A glutamate stands out from a helix of the bacterial endonuclease MutS2, its negative charge at the edge of a patch of valines and isoleucines. This helix and a neighbouring extended loop form the target site, and the binder is a nanobody. Every structure and outcome here is computed, and none comes from a binding measurement.

Target sequence: MDSKNVQTDAVELEPVEIEINGVLDLHQFSPKNTKDVVSVYLDECLALGIDTVRIIHGKGVGIQRQIVHSVLKRHPAVVEFKDADSWAGGWGATVVSLDLSHRLSEEQGV

Starting nanobody: QVQLQESGGGLVQAGGSLRLSCTTSGFTSSLRILSWFRQAPGEEREFVGAIYISRGRTDYADSVKGRFTISRDNAKNTFYLQMNSLKTEDTAVYYCAATSFLYFGVNSERGYDYWGQGTQVTVSS

Predicted starting complex, target first:
């Protein structure tokens, strides 16, 4: 939370830049936006040919993890996902495998 | 290094339709998000909608959902705002905007690096 905000926790007051490198750190985003952020990130990874994504959501109370897993279950390009190995974040991160065949069909619209 | 040019503005009766065009030129292969904003006289510039170029995801302001549609024609380096069921409240100068960065918060004008000069849309009753 930016301490300069005197009123609300609204996350849309300022754009948050997302670097597309195969690692998404959700700690800078409100849980309210997790679904949209993950969806946008996966779409951009597909476009760049990145087929392995690590999503860092933290271990806390597990709310972000549950939201992330829900999005992944519904995303047509996701082959599988699992908790990261203990040396890579464990339950605080989810590793996602993407099917790159969805990359070109979405780009080739009419 | 990227130029945007709007066209297609004009006078239209309430209930009518109008399609705006935004032609992009320069280093357009780096663009990630294209958007439309509008500004009525004496008001702040307002988000209308955006499209993520990679897979065509769109997002719209609540005031235009169901009436406005953004689309792209990659062959012409052009994206469009199709405006249906126009209301007098839609009267404004419409701007297209673009950025080469991926942002969450596409409804903030601060996230856009390139802007067109605007095209006037006037909706008469």
């Amino acid at each position: 939370m930016d301490s300069k905000n005197v009123q609300t926790d609204a996350v849309e007051l300022e754009p948050v830049e997302i670097e597309i490198n195969g690692v998404l750190d959700l700690h800078q985003f409100s849980p309210k936006n997790t679904k949209d952020v993950v969806s946008v990130y996966l779409d951009e990874c597909l476009a760049l040919g990145i087929d392995t994504v690590r999503i860092i959501h933290g271990k806390g109370v597990g709310i972000q993890r549950q939201i992330v897993h829900s999005v992944l279950k519904r995303h047509p390009a996701v082959v599988e996902f699992k908790d990261a190995d203990s040396w890579a974040g464990g339950w605080g991160a989810t590793v996602v495998s993407l099917d790159l065949s969805h990359r070109l069909s979405e780009e080739q619209g009419v | 290094q990227v130029q945007l040019q709007e066209s297609g503005g004009g006078l239209v009766q309430a209930g009518g339709s109008l399609r705006l065009s935004c032609t992009t030129s320069g280093f357009t292969s780096s663009l990630r998000i294209l958007s439309w904003f509008r500004q009525a006289p004496g008001e702040e510039r307002e988000f209308v909608g955006a499209i993520y170029i990679s897979r065509g995801r769109t997002d719209y302001a609540d005031s235009v959902k169901g009436r406005f549609t953004i689309s792209r024609d990659n062959a012409k380096n052009t994206f469009y705002l199709q405006m249906n069921s126009l209301k007098t409240e839609d009267t404004a100068v419409y701007y297209c905007a673009a950025t080469s960065f991926l942002y969450f918060g596409v409804n903030s004008e601060r996230g856009y690096d390139y802007w067109g000069q605007g095209t006037q849309v006037t909706v008469s009753s």

Residues are numbered sequentially along each chain, not by an antibody scheme. At the start, the binder's CDR2 loop faces the helix around target V40, D43 and E44, while its CDR3 runs alongside target P15 to I18. Each trial mutates the parent, meaning the best design so far, and is compared with it.

Q: What does R57T, in the binder's CDR2, do in trial 1?

A: Computed binding goes down sharply, and the parent stays. Binder R57 lies against target S39 and V40 and forms a salt bridge with D43. The variant cannot be placed reliably on the target, so its contacts are unknown, but a short, neutral threonine probably lacks both the reach and the charge for this job.

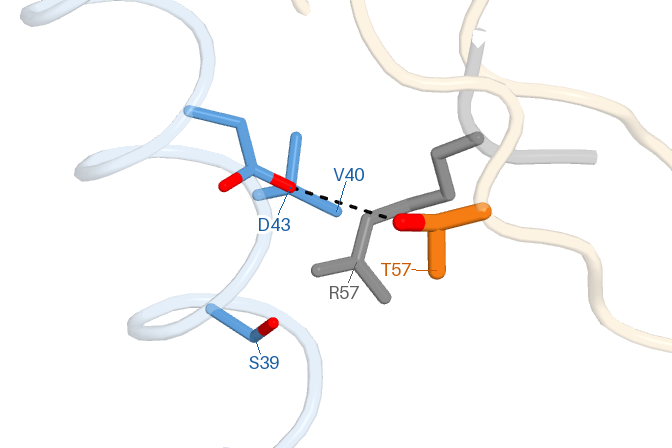
R57T is shown near target S39, V40 and D43, with the old side chain gray, the new one orange and target residues blue. The close-ups each come from a single predicted structure, whose polar contacts are dashed; some don't hold up in repeat predictions, and the text doesn't count them.

Q: Trial 2 pairs F104N with N107K, both in CDR3. How does it compare?

A: It scores far below the parent and is dropped. Binder F104 touches target F29, N33, D36 and V37 and shares a backbone hydrogen bond with V16, whereas binder N107 only grazes target E12. No dependable model of the new complex emerges. Trading a well-surrounded ring for a small polar amide is the likelier cause, though the trial does not separate the mutations.

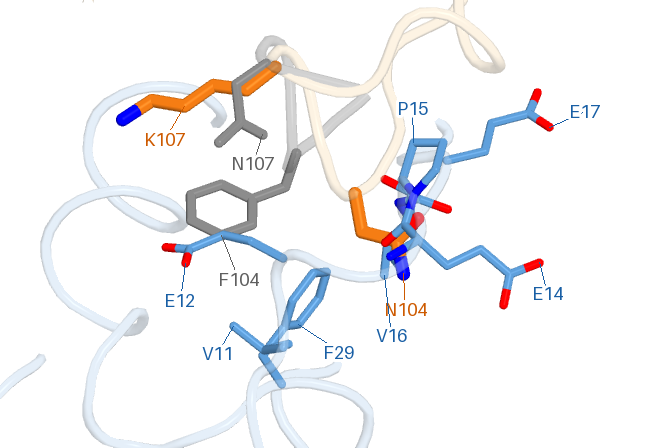
F104N and N107K are overlaid on the parent's pose, near target E12, V16 and F29.

Q: What follows from S54M in CDR2 with Y103G in CDR3, in trial 3?

A: The pair is predicted to destabilize the complex greatly, and neither is kept. In the parent, S54 hydrogen-bonds to target E44, and binder Y103 lies along target P15, V16 and E17. The variant's placement is uncertain. Glycine removes the ring and may loosen CDR3, while methionine replaces a hydroxyl with bulk, so either could be responsible.

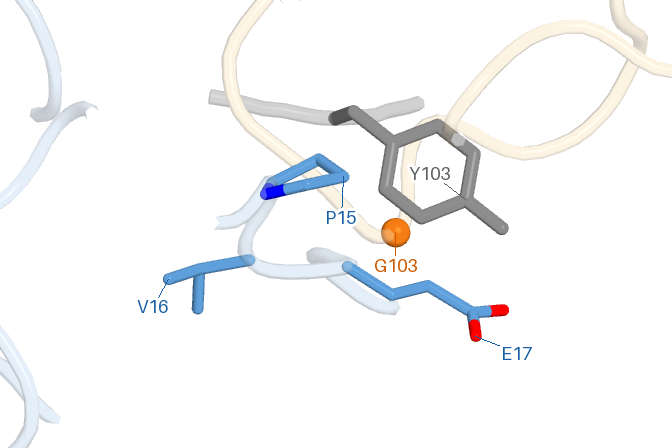
Y103G is overlaid on the parent's pose, beside target P15, V16 and E17.

Q: Trial 4 combines S54A in CDR2 with F101K in CDR3. What happens?

A: Computed binding goes up, and both mutations enter the parent. Alanine gives up serine's hydrogen bond and only brushes target E44, A47 and E107. Lysine rests against target E17 as phenylalanine does, and its positive charge plausibly suits that acidic neighbour better. Elsewhere, binder R32 gains contact with target I20, while binder L102 loses target V40 and binder F104 loses target D36. Neither mutation can be credited alone.

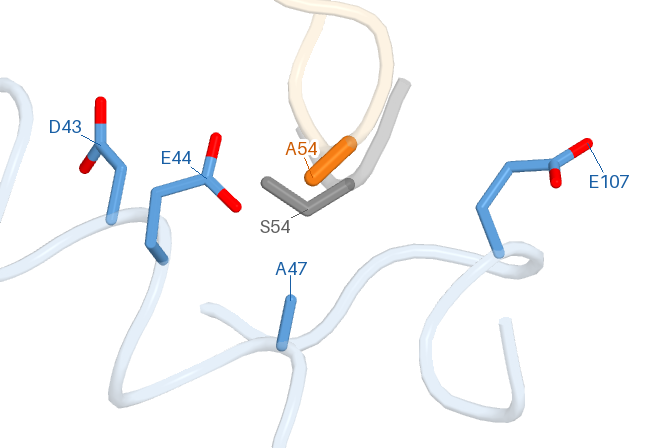
S54A is shown with target D43, E44, A47 and E107.

Q: How does R55G, in CDR2, fare in trial 5?

A: It scores above the parent and is carried forward. The arginine leans on target D43, which glycine hardly reaches, but binder A54 now settles against target E44. Removing a long side chain may let this turn of CDR2 fit the helix more closely.

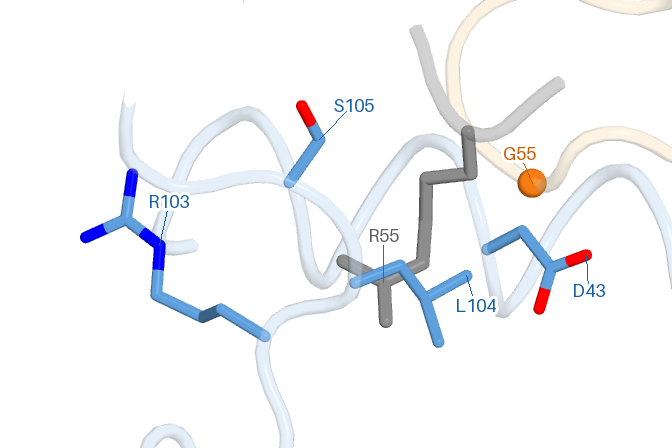
R55G is shown with target D43, R103, L104 and S105.

Q: Trial 6 makes A54G in the same loop. What is the effect?

A: Computed binding goes down, so alanine stays. Its contact with target E44 gives way to hydrogen bonds from the backbone of binder G54 and G55 to that glutamate. These apparently do not repay the loss of the methyl group, perhaps because consecutive glycines make the loop more costly to hold in one shape.

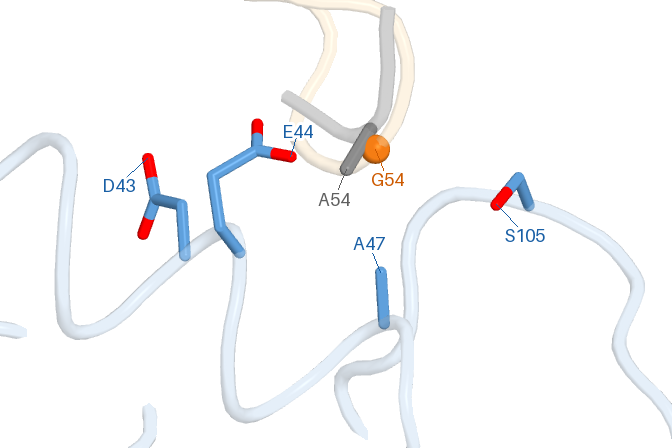
A54G is shown with target D43, E44 and A47.

Q: What does F104S, in CDR3, do in trial 7?

A: It is predicted to destabilize the complex and is set aside. In the current parent, the ring nestles among target I18, F29, V37 and V40. Serine keeps the backbone hydrogen bond with target V16 and adds a side-chain bond to that residue's backbone, but of the hydrophobic cluster it touches only F29. The polar bond seems a poor exchange for covering this nonpolar surface.

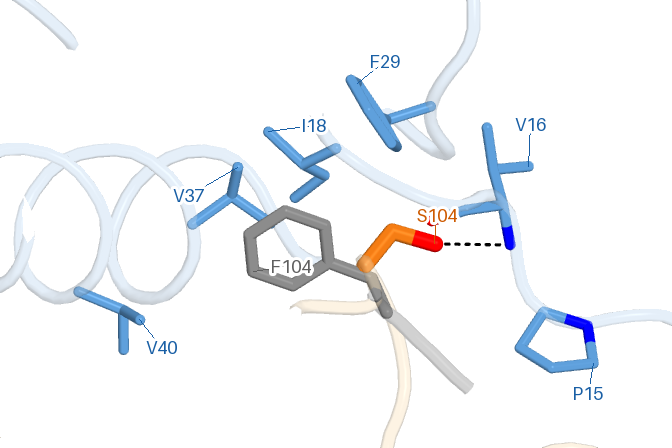
F104S is shown with target V16, I18, F29, V37 and V40.

Q: Trial 8 places S108M in CDR3. Where does it rank?

A: It scores about level with the parent, which is retained. Serine touches target P15, and methionine extends to L13 and E14 as well. The wider contact brings no clear predicted gain, possibly because restraining a flexible side chain offsets it.

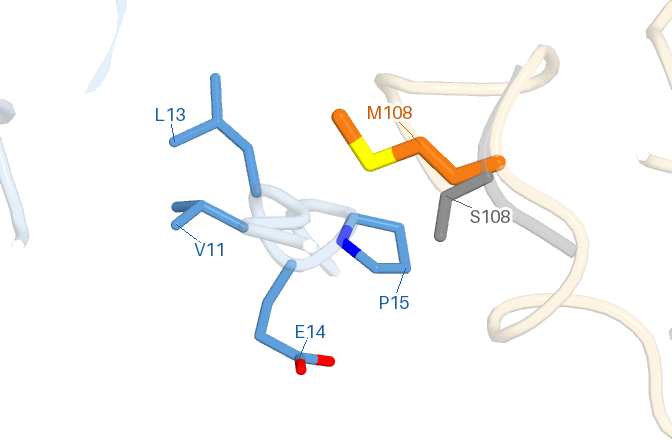
S108M is shown with target L13, E14 and P15.

Q: What comes of Y52N, in CDR2, in trial 9?

A: Computed binding goes down, and tyrosine is kept. Both side chains touch target V40, but a small amide is probably a poorer partner for valine than a broad aromatic ring. Over in CDR3, binder S108 also loses its contact with target P15.

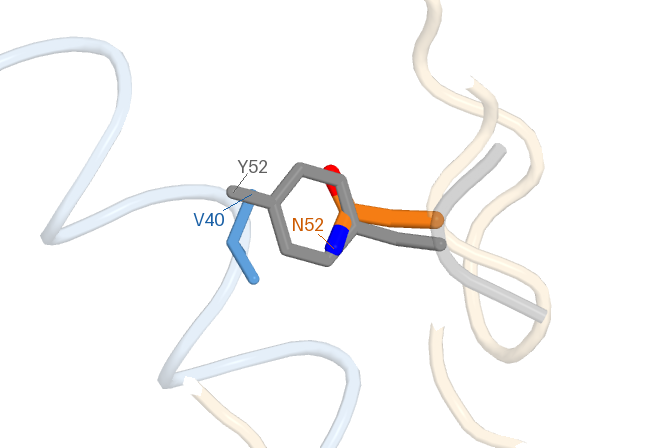
Y52N is shown with target V40.

Q: Trial 10 makes S29F in CDR1. How does the design respond?

A: Computed binding is essentially unchanged, and the mutation is not adopted. Neither serine nor phenylalanine holds a lasting contact with the target, so the added ring presumably has nothing to bury itself against.

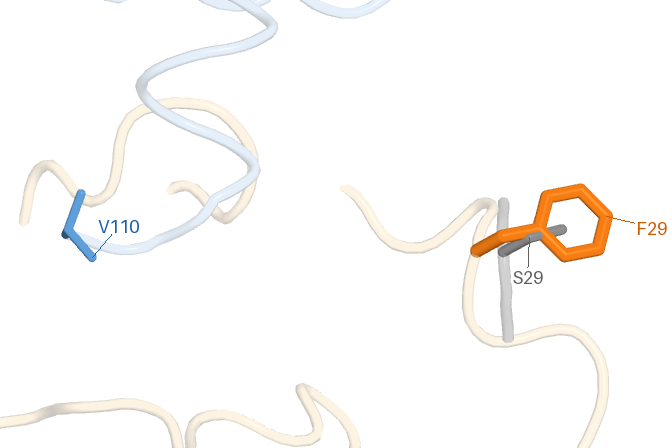
S29F is shown with target V110.

Q: How does F104L, in CDR3, compare in trial 11?

A: The variant scores below the parent, and phenylalanine remains. Leucine still meets target I18, F29 and V37, but loses both the contact with V40 and the backbone hydrogen bond with V16. Together with the serine result, this suggests that the hollow favors the size and flat shape of a ring as well as nonpolar character.

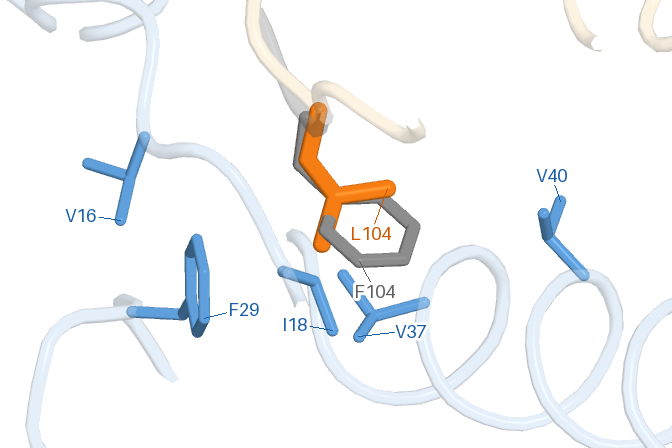
F104L is shown with target V16, I18, F29, V37 and V40.

Q: Trial 12 introduces G111I in CDR3. What is the result?

A: The mutation is predicted to stabilize the complex and joins the parent. Glycine scarcely reaches target P15, whereas isoleucine sits against it. A branched hydrocarbon is a natural partner for the nonpolar proline ring, and replacing glycine may also steady the loop.

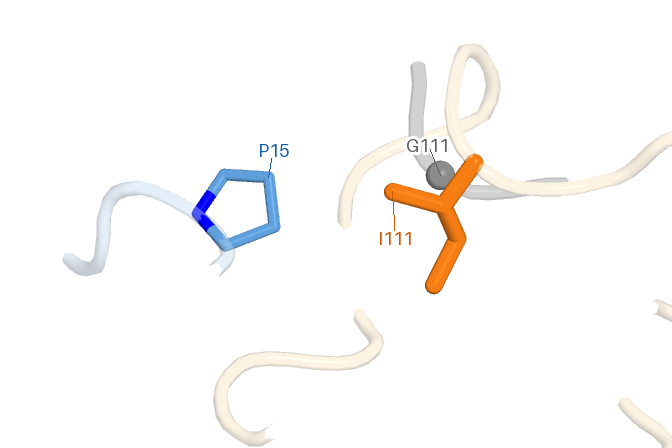
G111I is shown with target P15.

Q: What does G55H, in CDR2, do in trial 13?

A: Computed binding goes down steeply, so glycine stays. Where glycine only skims target D43, histidine contacts target D43, E44 and L104 and hydrogen-bonds to E44. Its neighbours lose out, however: the salt bridge from binder R32 to target E44 disappears, as do the contacts of binder A54 with target E44 and binder R57 with target S39. Bulk here seems to disturb the surrounding fit, in keeping with arginine also scoring below glycine.

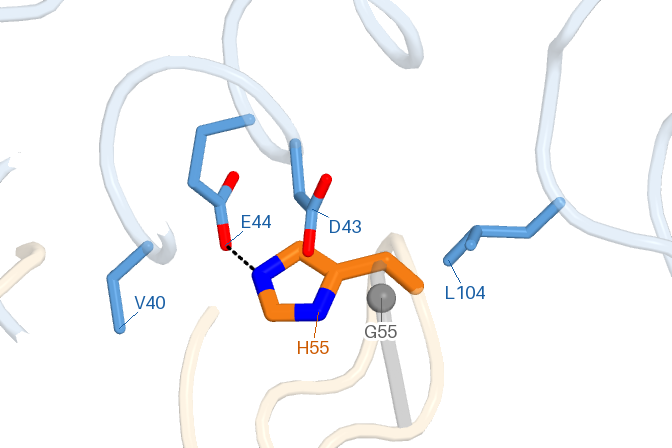
G55H is shown with target V40, D43, E44 and L104.

Q: Trial 14 makes A54Y in CDR2. How does it fare?

A: It scores below the parent and is discarded. Alanine rests on target E44, while tyrosine meets A47, a turn further along the helix, instead. The ring is probably too large for the spot that the methyl group occupies.

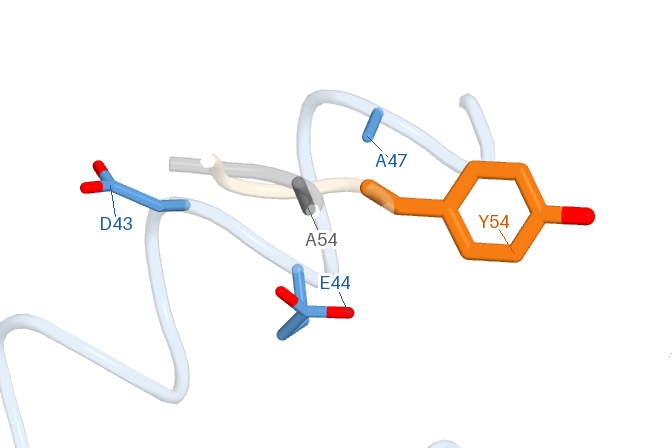
A54Y is shown with target D43, E44 and A47.

Q: What about A54R, at the same position, in trial 15?

A: Arginine is predicted to destabilize the complex, and the parent keeps alanine. The new side chain preserves the contact with target E44, forms a salt bridge with it and reaches A47, so the contacts alone do not explain the result. With glycine and tyrosine also scoring below alanine, a reasonable inference is that this position prefers a small side chain to a large one or none.

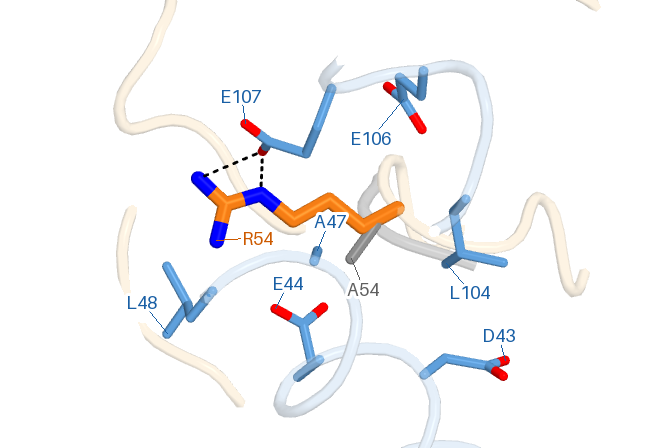
A54R is shown with target D43, E44, A47 and L48.

Q: Trial 16 joins R32D in CDR1 with Y52N in CDR2. What happens?

A: Computed binding goes down by a wide margin, and both are rejected. Binder R32 lies against target I20 and pairs with the charge of E44. Aspartate instead puts a negative charge close to that glutamate, and the nanobody shifts on the target, although binder N52 still touches target V40 as tyrosine does. Y52N alone gives a smaller drop in an earlier parent, so charge repulsion and the lost salt bridge probably add to the cost.

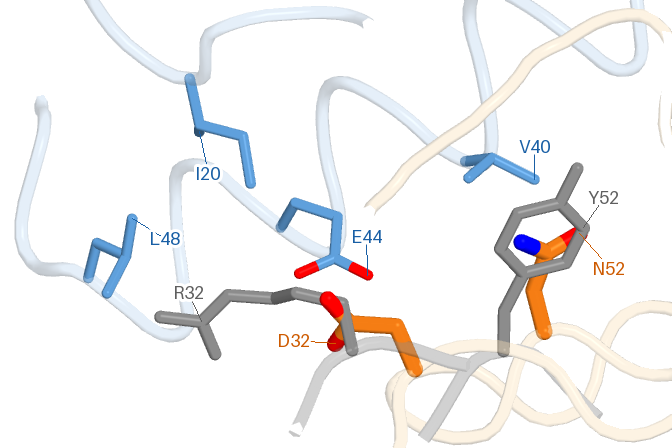
R32D and Y52N are shown with target I20, V40, E44 and L48.

Q: What do Y103F and S108A, both in CDR3, do in trial 17?

A: Together they leave computed binding about where it is, and the parent stands. Phenylalanine covers target P15, V16 and E17 just as tyrosine does, and alanine keeps serine's contact with target P15. Each mutation removes a hydroxyl, and neither hydroxyl appears important, unless opposing effects cancel.

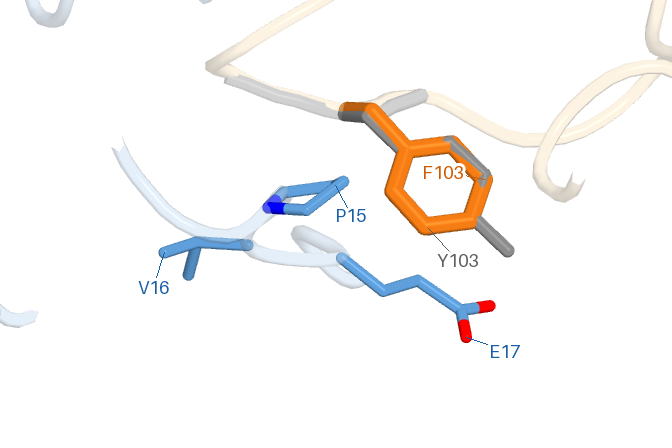
Y103F is shown with target P15, V16 and E17.

The best design overall is the one from trial 12. It carries S54A, R55G, F101K and G111I, scores far above the start in computed binding, and has a confidently predicted interface.

Final nanobody: QVQLQESGGGLVQAGGSLRLSCTTSGFTSSLRILSWFRQAPGEEREFVGAIYIAGGRTDYADSVKGRFTISRDNAKNTFYLQMNSLKTEDTAVYYCAATSKLYFGVNSERIYDYWGQGTQVTVSS

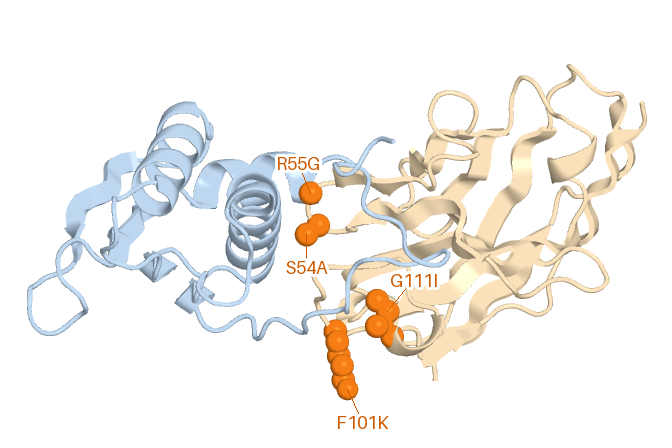
The whole final complex is shown with the target pale blue, the binder pale orange and the side chains that differ from the start as orange spheres.

Along the target's extended loop, the predictions favor a CDR3 that combines backbone pairing with nonpolar cover. Binder L102 and F104 hydrogen-bond to the backbone of target I18 and V16, respectively. The leucine side chain meets target I18, I20, V40 and E44, and the phenylalanine ring meets target F29, N33, D36 and V37. Binder position 104 does best with phenylalanine among the residues tried, while position 103 appears to accept tyrosine or phenylalanine. Isoleucine at binder 111 is favored against target P15, and binder K101 and R110 offer positive charge beside target E17 and E14.

Along the acidic helix, the predictions favor arginines at binder 32 and 57, paired with target E44 and D43, and an aromatic ring at binder 52 against target V40. The CDR2 turn does best when compact, with alanine at 54 and glycine at 55. The things to avoid are bulk in that turn, a second glycine at 54, negative charge facing target E44, and small polar replacements at binder 52, 57 or 104. An added hydrogen bond or salt bridge does not by itself raise predicted affinity, and needs weighing against the fit of the residues around it.